Student: A phenylalanine on a loop of our target, peptidyl-prolyl cis-trans isomerase C, lies against the framework, CDR2 and CDR3 of a nanobody.

The target sequence is: MANKVKASHILVDKHSQAEKIHDQVTKHNFSNLAKNFSTCPSRKKGGNLGEFGRGQMVKEFDKVVFAMEVGEISKPVKTKFGYHIIMRTK

The starting nanobody is: EVQLQESGGGLVQAGGSLRLSCAASGSSFSSKNMGWYRQAPGKQREVVAVIDPDGGTLYVDSVKGRFTISRDNAKNTVYLQMNSLKPEDTAVYYCNVTLLLGPAPGEWGKGTLVTVSS

Structure prediction before any mutation:
């Protein structure tokens, strides 16, 4: 059975940037941090990627987000785009 | 539903340039995130670049500074300008609707072959 989730992310180029963001990020400020710092076009929606199923996103992102609990914010995740901070919202 | 046709591939020497085109049909093109993907021989298909409806872009590290994705919503077309081509860019290139970090569900087109000789 395919699962679907909703998630937001903040994408940055460097691991040190991602660590700084992770140190200060909360559910409350996630959207503002995404708008201010993310390099992904989703930044204009506060990092919101909408709903997606297993296997639709890049492998490293997919593996992490489908293991997260709702409301959880991840440690930095490396993909070919850079470093992601992920918040699962549904 | 969006139907997609890639063109513009060919043989080019390393250091050269090519411009790929993706013609889309369907009334919703202007509202979709679009992306370019490539599949090298023996490799998995991988994302190259994406563009949102407003022109916001995201590239994988291996093509930053060399490739430019663009779109013309009036012509329902997405482009990939490829400069400073390297032999490792050799692949069949595909366009598709994207969820930014991965392709939308659906069928892939035939793609367009890019061969970069050393």
């Amino acid at each position: 059975m395919a699962n679907k989730v909703k998630a937001s992310h903040i994408l940055v180029d460097k691991h040190s940037q991602a660590e700084k963001i992770h140190d200060q990020v909360t559910k409350h400020n996630f959207s503002n941090l995404a708008k201010n710092f993310s390099t992904c076009p989703s930044r204009k929606k506060g990092g919101n990627l909408g709903e997606f199923g297993r296997g639709q996103m890049v492998k490293e992102f997919d593996k992490v987000v489908f293991a997260m609990e709702v409301g959880e914010i991840s440690k930095p995740v490396k993909t070919k785009f850079g470093y992601h901070i992920i918040m699962r919202t549904k | 539903e969006v139907q997609l046709q890639e063109s513009g591939g060919g043989l080019v020497q390393a250091g050269g340039s090519l411009r790929l085109s993706c013609a889309a049909s369907g009334s919703s093109f202007s509202s979709k995130n679009m992306g370019w993907y490539r599949q090298a021989p023996g490799k998995q298909r991988e994302v190259v670049a994406v563009i949102d409806p407003d022109g916001g872009t995201l590239y994988v590290d291996s093509v930053k500074g060399r490739f430019t994705i663009s779109r013309d919503n009036a012509k329902n077309t997405v482009y990939l300008q490829m400069n400073s081509l390297k032999p490792e860019d050799t692949a069949v290139y595909y366009c598709n609707v994207t969820l930014l970090l991965g392709p939308a569900p659906g069928e892939w087109g035939k793609g367009t072959l890019v061969t970069v000789s050393s």

What surrounds that ring?

Tutor: The structures and changes in binding here are all computational predictions, not measurements. Numbering sequentially along each chain, the ring is target Phe81, touched by binder Val47, Leu58, Val60 and Leu101. Salt bridges flank this hydrophobic contact. Each variant is compared with the reference, the best design so far.

Student: Take binder mutations Gly56Leu and Ala104Gly. In CDR2, Gly56 only grazes target Pro41; in CDR3, Ala104 has no lasting contact.

Tutor: The modelled interaction gets stronger, and this becomes the reference. Leu56 rests on target Pro41 and Lys44, and binder Leu100 also reaches Pro41. Gly104 makes no steady contact. Covering the proline ring plausibly helps, though two mutations came together.

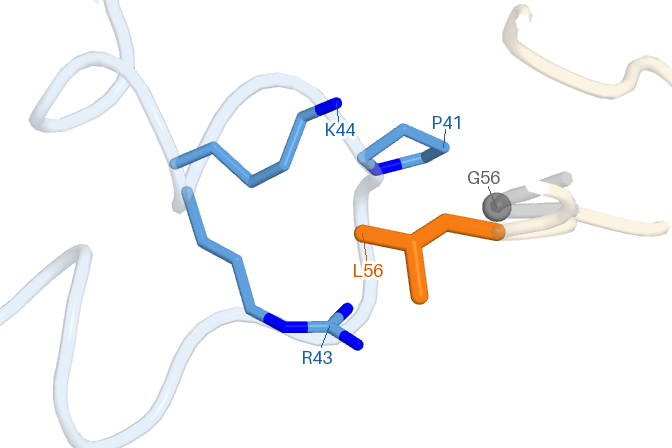
Gly56Leu beside target Pro41, Arg43 and Lys44, with the old side chain gray, the new orange and the target blue. The close-ups each come from a single predicted structure, whose polar contacts are dashed; only those that persist from model to model count as bonds in the text.

Student: What about Leu56Gly with Pro103Gly? Leu56 covers target Pro41 and Lys44, while CDR3's Pro103 brushes target Gln56.

Tutor: The calculation disfavors it. Gly103 gains a backbone hydrogen bond with target Gln56, but Gly56 hardly reaches Pro41 and binder Asp52 loses that proline. The lost packing may outweigh the bond.

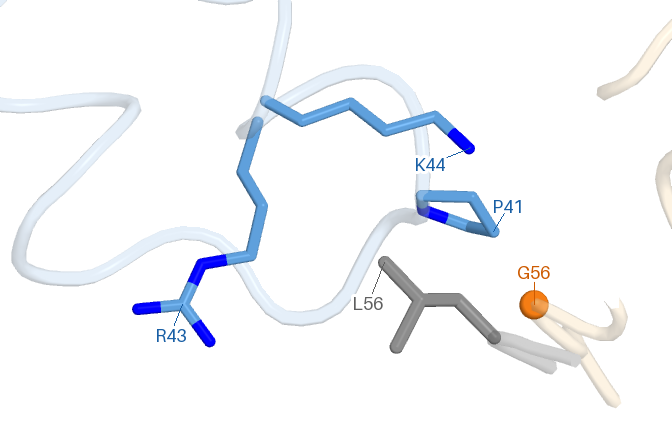
Leu56Gly near target Pro41, Arg43 and Lys44.

Student: And the same pair plus Ser28Gly, at a CDR1 position with no steady contact?

Tutor: That is also disfavored by the calculation. The same trade occurs, and Gly28 stays clear of the target, offering no evident compensation.

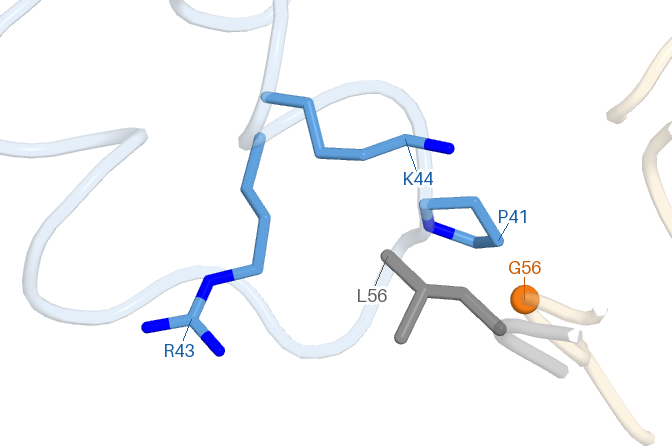
Position 56 of this variant, Leu56Gly, with target Pro41, Arg43 and Lys44.

Student: Leu56Gly alone, then, taking the side chain off target Pro41 and Lys44?

Tutor: The modelled interaction weakens, and binder Leu100 loses Pro41 too. Since Gly104 remains, this isolates a contribution from Leu56 in this reference, probably through burial of nonpolar surface.

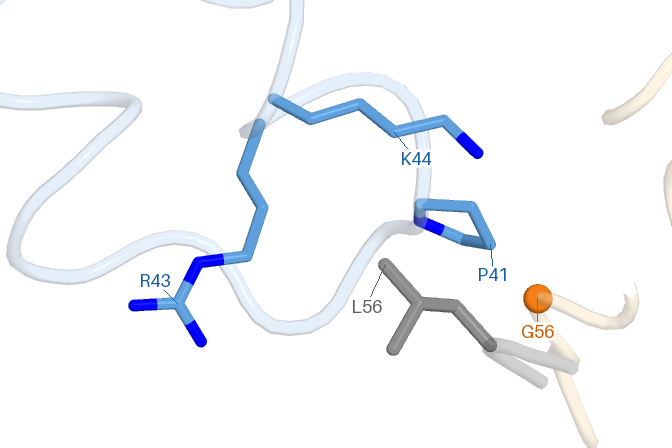
The single mutation Leu56Gly by target Pro41, Arg43 and Lys44.

Student: Pro53Ser changes a CDR2 residue with no lasting target contact. How does it fare?

Tutor: It is favored by the calculation and joins the reference. Ser53 makes no steady contact either, so the contacts don't explain the gain.

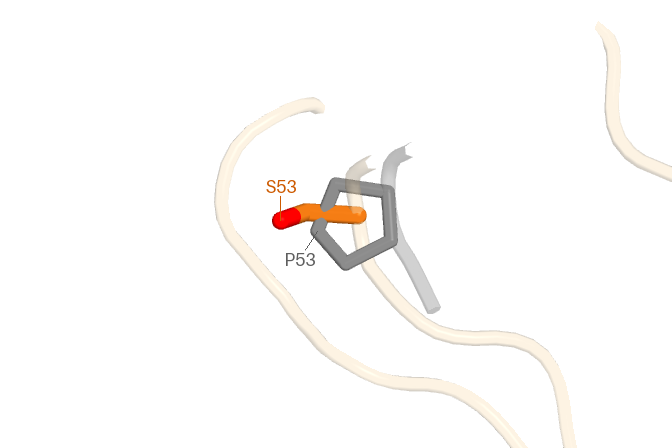
Pro53Ser, with no target residue close enough to draw.

Student: How about Leu56Gly with Pro103Lys? Leu56 now leans on target Pro41, and Pro103 still skims target Gln56.

Tutor: The modelled interaction gets much weaker. Lys103 makes the backbone bond to Gln56 but finds no salt bridge, Gly56 scarcely meets Pro41, and binder Leu100 loses target Leu49. Lost packing may contribute, but the lysine's share is unclear.

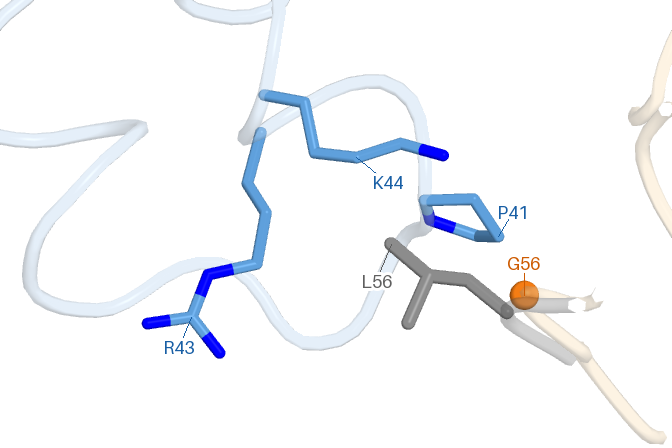
Leu56Gly alongside target Pro41, Arg43 and Lys44.

Student: In CDR3, Leu99 lies against target Gln56 and Met57, which Gly102 just brushes. What do Leu99Ile and Gly102Leu do?

Tutor: The calculation strongly disfavors them and finds no reliable binding arrangement. Branching near the backbone at 99, or bulk at 102, could distort the loop.

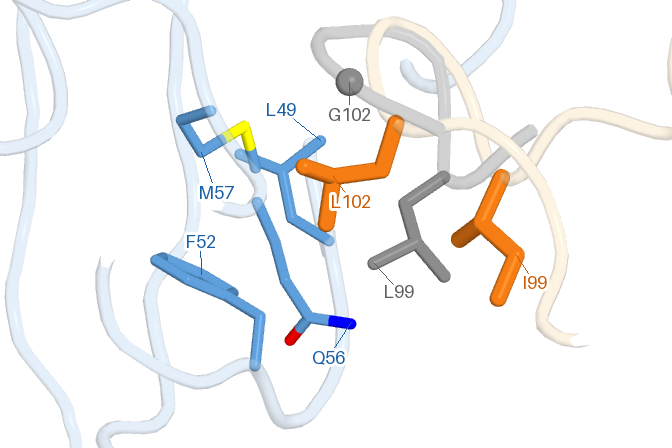
Leu99Ile and Gly102Leu with target Leu49, Phe52, Gln56 and Met57.

Student: Consider Tyr59Trp and Leu100Val. CDR2's Tyr59 grazes target Phe81; Leu100 touches target Cys40, Ser42 and Leu49.

Tutor: This pair is heavily disfavored by the calculation, and its placement is uncertain. Valine may be too short, or tryptophan too large; neither is isolated.

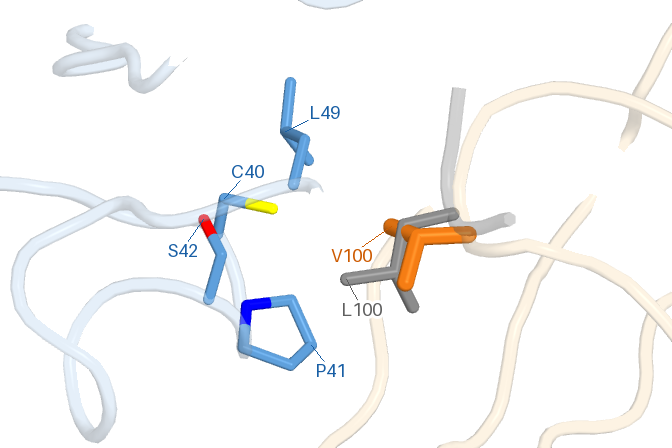
Leu100Val, overlaid on the earlier design's pose, with target Cys40, Pro41, Ser42 and Leu49.

Student: Now Asp52Leu, Leu99Pro and Leu101Glu. Asp52 touches target Pro41 and pairs with Lys44, while Leu99 meets target Gln56 and Met57. Leu101 sits among target His9, Leu49, Met57, Phe61, Phe81 and His84, its backbone bonded to Val58.

Tutor: The modelled interaction becomes far weaker, with no trustworthy pose. Removing a salt bridge, constraining the loop and putting charge in a largely nonpolar pocket could each hurt.

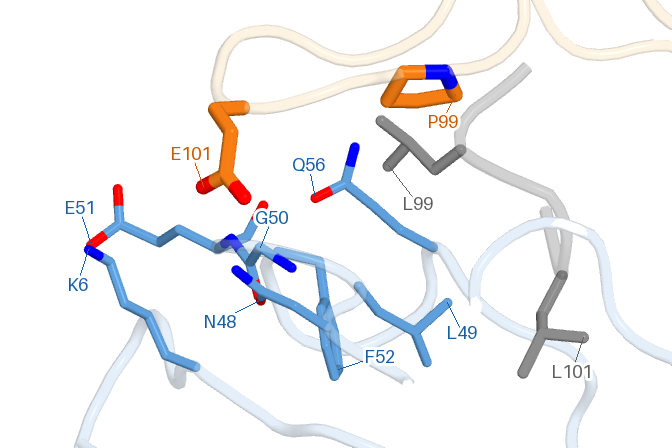
Leu101Glu and Leu99Pro, overlaid on the earlier pose, with target Lys6, Asn48, Leu49, Gly50, Glu51, Phe52 and Gln56.

Student: What of Asp54Glu, Leu99Val and Pro103Asp? CDR2's Asp54 pairs with target Lys44, Leu99 covers target Gln56 and Met57, and Pro103 grazes Gln56.

Tutor: The calculation disfavors this by a wide margin. Glu54 keeps its salt bridge, and Asp103 adds one to target Lys80, plus the backbone bond to Gln56. But Val99 loses steady contact, and binder Leu58 and Leu101 shed some packing. The extra charge pair apparently cannot make up for that.

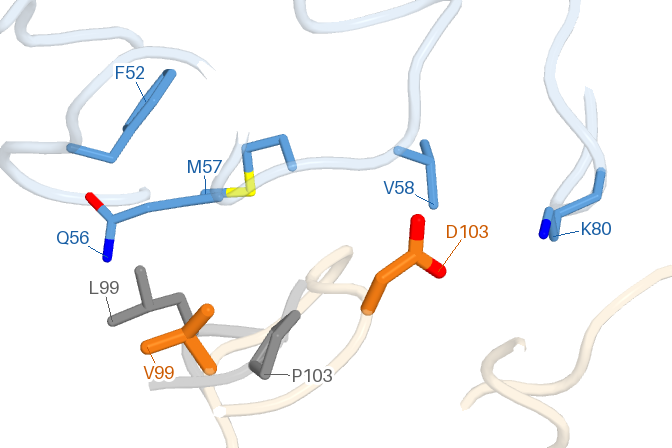
Leu99Val and Pro103Asp with target Phe52, Gln56, Met57, Val58 and Lys80.

Student: Suppose we make Leu56Asn, on target Pro41, and Leu101Phe, in the pocket beside target Phe81?

Tutor: The modelled interaction weakens sharply, and no convincing pose emerges. Polar asparagine may suit the proline poorly, and a rigid ring may not fit like leucine.

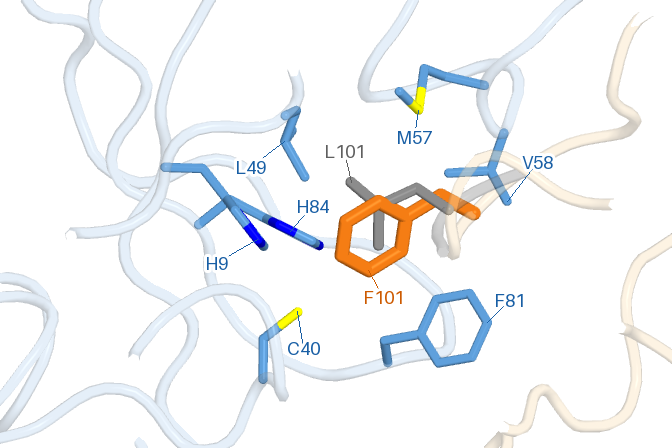
Leu101Phe with target His9, Cys40, Leu49, Met57, Val58, Phe81 and His84.

Student: And that pocket mutation, Leu101Phe, with Leu58Ala? CDR2's Leu58 contacts target Leu11, Cys40, Pro41 and Phe81.

Tutor: Again the calculation strongly disfavors it and cannot settle on a pose. Alanine would probably leave a gap, though the phenylalanine could also be responsible.

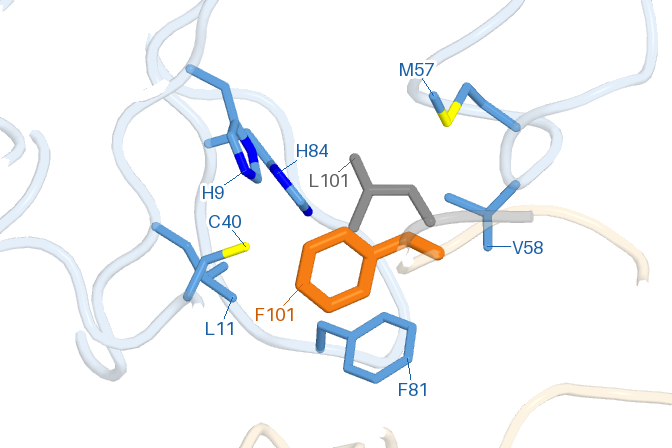
Leu101Phe among target His9, Leu11, Cys40, Met57, Val58, Phe81 and His84.

Student: What happens with Ser28Thr, Pro103Leu and Pro105Asp? Only Pro103 has even a light contact, with target Gln56.

Tutor: The calculation favors this variant, making it the reference. Leu103 bonds to Gln56 through its backbone and lies against target Gln56, Met57 and Val58. Asp105 grazes Gln56, and Thr28 stays away. Binder Leu101 gives up target Leu49 and Met57, and Leu58 loses target Leu11. Replacing proline supplies a backbone NH, which may help, but no single mutation can take the credit.

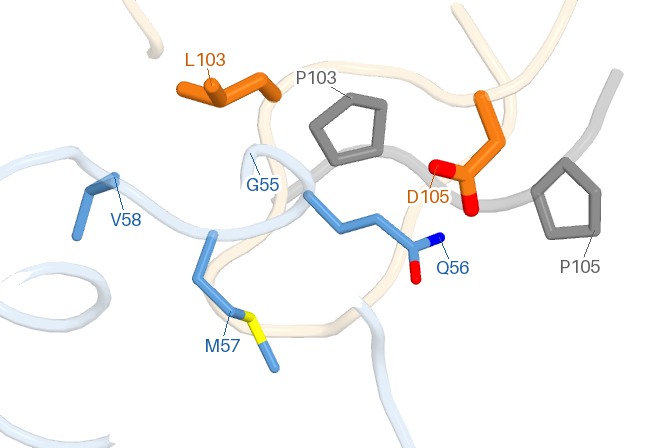
Pro103Leu and Pro105Asp with target Gly55, Gln56, Met57 and Val58.

Student: Take Leu56Gly, Leu101Phe and Leu103Thr. These leucines sit, respectively, on target Pro41 and Lys44, in the pocket, and along target Gln56 to Val58.

Tutor: A much weaker modelled interaction results. Phe101 stays in the pocket, gaining target Leu11, Cys40 and Leu49 but losing Phe61. Thr103 trades packing for a hydrogen bond to target Gly55's backbone, and Pro41 loses cover. The ring may sit differently enough to displace its neighbors, but it is not isolated.

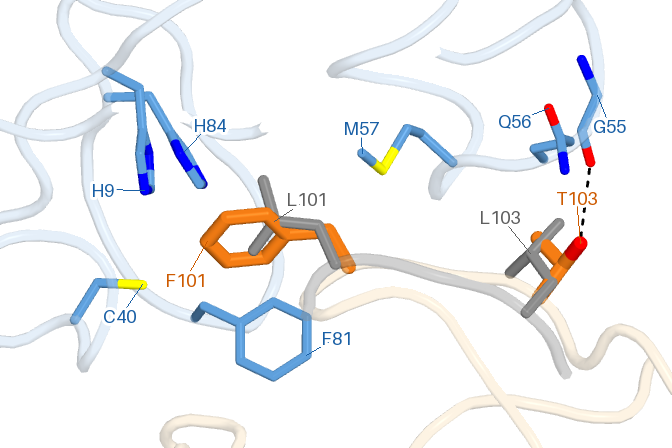
Leu101Phe and Leu103Thr with target His9, Cys40, Gly55, Gln56, Met57, Phe81 and His84.

Student: Gly102 only skims target Gln56 and Met57. What does Gly102Asn do?

Tutor: It is strongly disfavored by the calculation. Asn102 settles against Met57, while binder Leu99 loses both Gln56 and Met57, and Leu100 loses target Pro41. Glycine's small size or backbone freedom probably lets those leucines seat properly.

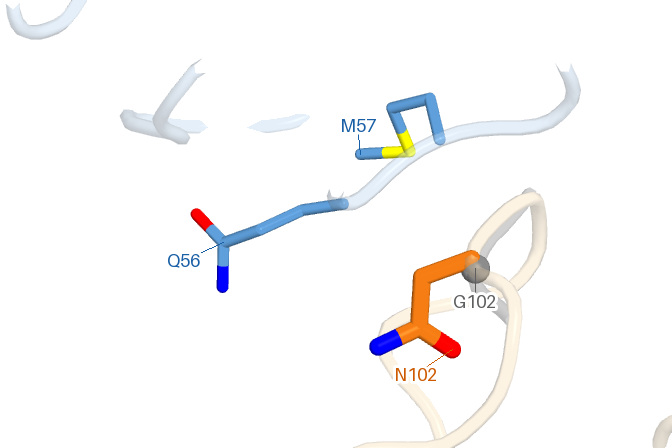
Gly102Asn beside target Gln56 and Met57.

Student: And Leu103Ala, trimming the side chain on target Gln56, Met57 and Val58?

Tutor: The modelled interaction is essentially unchanged, so the reference stays. Ala103 keeps the backbone bond to Gln56 and contact with Met57, suggesting that leucine's extra reach matters little.

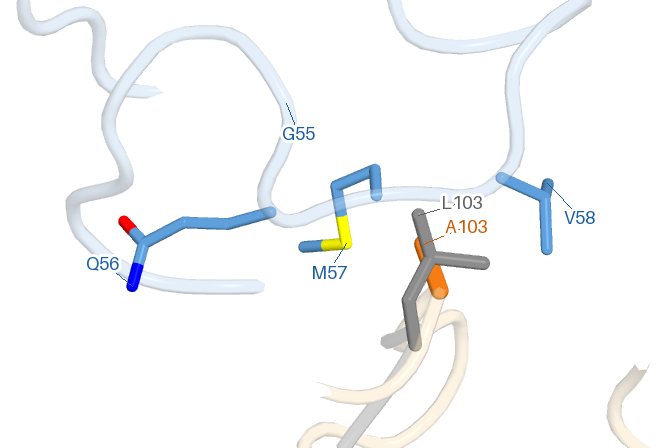
Leu103Ala with target Gly55, Gln56, Met57 and Val58.

Student: How does Leu56Pro fare, where leucine covers target Pro41 and Lys44?

Tutor: The modelled interaction gets weaker. Pro56 retains Pro41 but not Lys44, and its ring may strain CDR2's backbone.

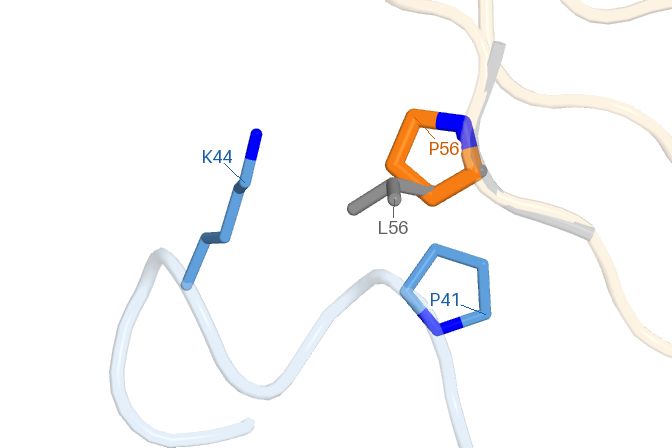
Leu56Pro near target Pro41 and Lys44.

Student: What about Leu56Gly in this reference, at those same contacts?

Tutor: The calculation rates it about level, and the reference stands. Gly56 hardly touches target Pro41, and binder Asp52 and Leu100 lose it, so the contacts don't explain the tie. Leucine's advantage seems to depend on context, and proline's penalty is probably more than lost packing.

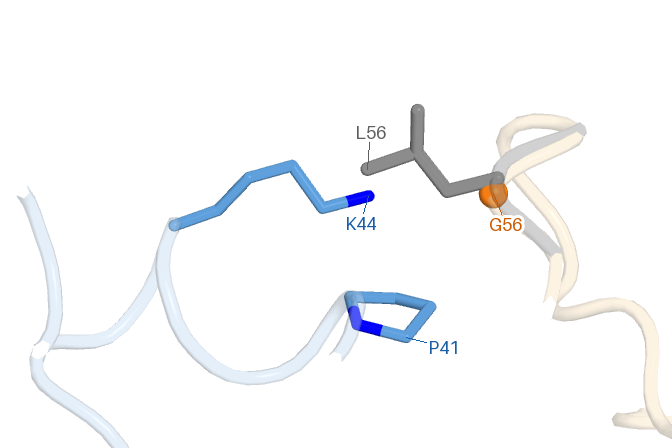
Leu56Gly with target Pro41 and Lys44.

Student: Consider Leu101Phe, Leu103Ala and Gly104Val. Leu101 fills the pocket, Leu103 lies along target Gln56 to Val58, and Gly104 has no steady contact.

Tutor: The modelled interaction gets far weaker, without a dependable pose. Since Ala103 alone is tolerated, suspicion falls on the ring at 101 or valine restricting the loop.

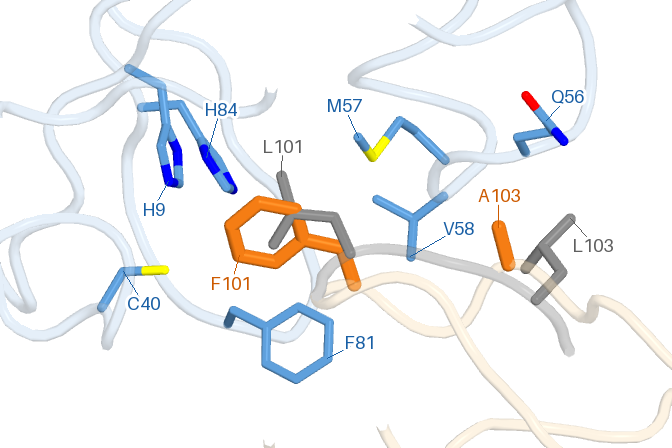
Leu101Phe and Leu103Ala with target His9, Cys40, Gln56, Met57, Val58, Phe81 and His84.

Student: Which design comes out best overall?

Tutor: The one carrying Ser28Thr, Pro53Ser, Gly56Leu, Pro103Leu, Ala104Gly and Pro105Asp. Its modelled interaction is far stronger than the starting design's, and its interface is confidently predicted.

Its sequence is: EVQLQESGGGLVQAGGSLRLSCAASGSTFSSKNMGWYRQAPGKQREVVAVIDSDGLTLYVDSVKGRFTISRDNAKNTVYLQMNSLKPEDTAVYYCNVTLLLGLGDGEWGKGTLVTVSS

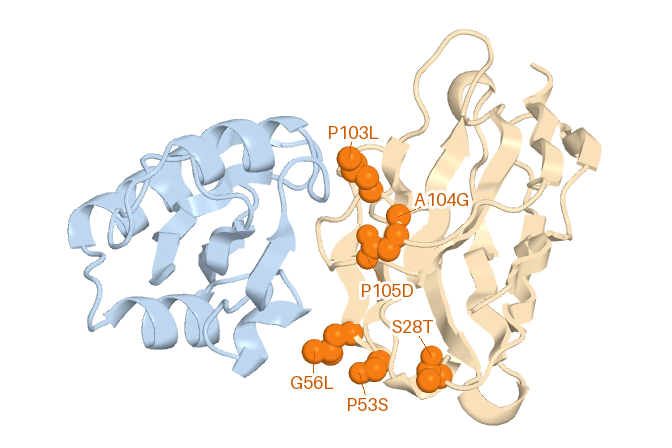
The final complex, target pale blue and binder pale orange, with side chains that differ from the start as orange spheres.

Student: So what does this target want from a binder?

Tutor: The predictions favor aliphatic packing edged by salt bridges. Binder Leu101 occupies the pocket of target His9, Phe61, Phe81 and His84, while binder Val47, Leu58 and Val60 also surround Phe81. Leu99 covers target Gln56 and Met57, and Leu100 covers target Pro41, Ser42 and Leu49.

At the edge, binder Asp52 and Asp54 pair with target Lys44, Glu46 with target Lys80, Asp61 with target Lys78, and Lys64 with target Asp13, though none is tested alone.

In the binder, the predictions favor glycine at 102, serine over proline at 53, and leucine or alanine at 103, with its backbone bonded to target Gln56. Leucine at 56 helps in some contexts. They argue against proline at 56 and asparagine at 102. Every variant that replaces Leu58, Leu99, Leu100 or Leu101 is also strongly disfavored by the calculation, although each carries other mutations too.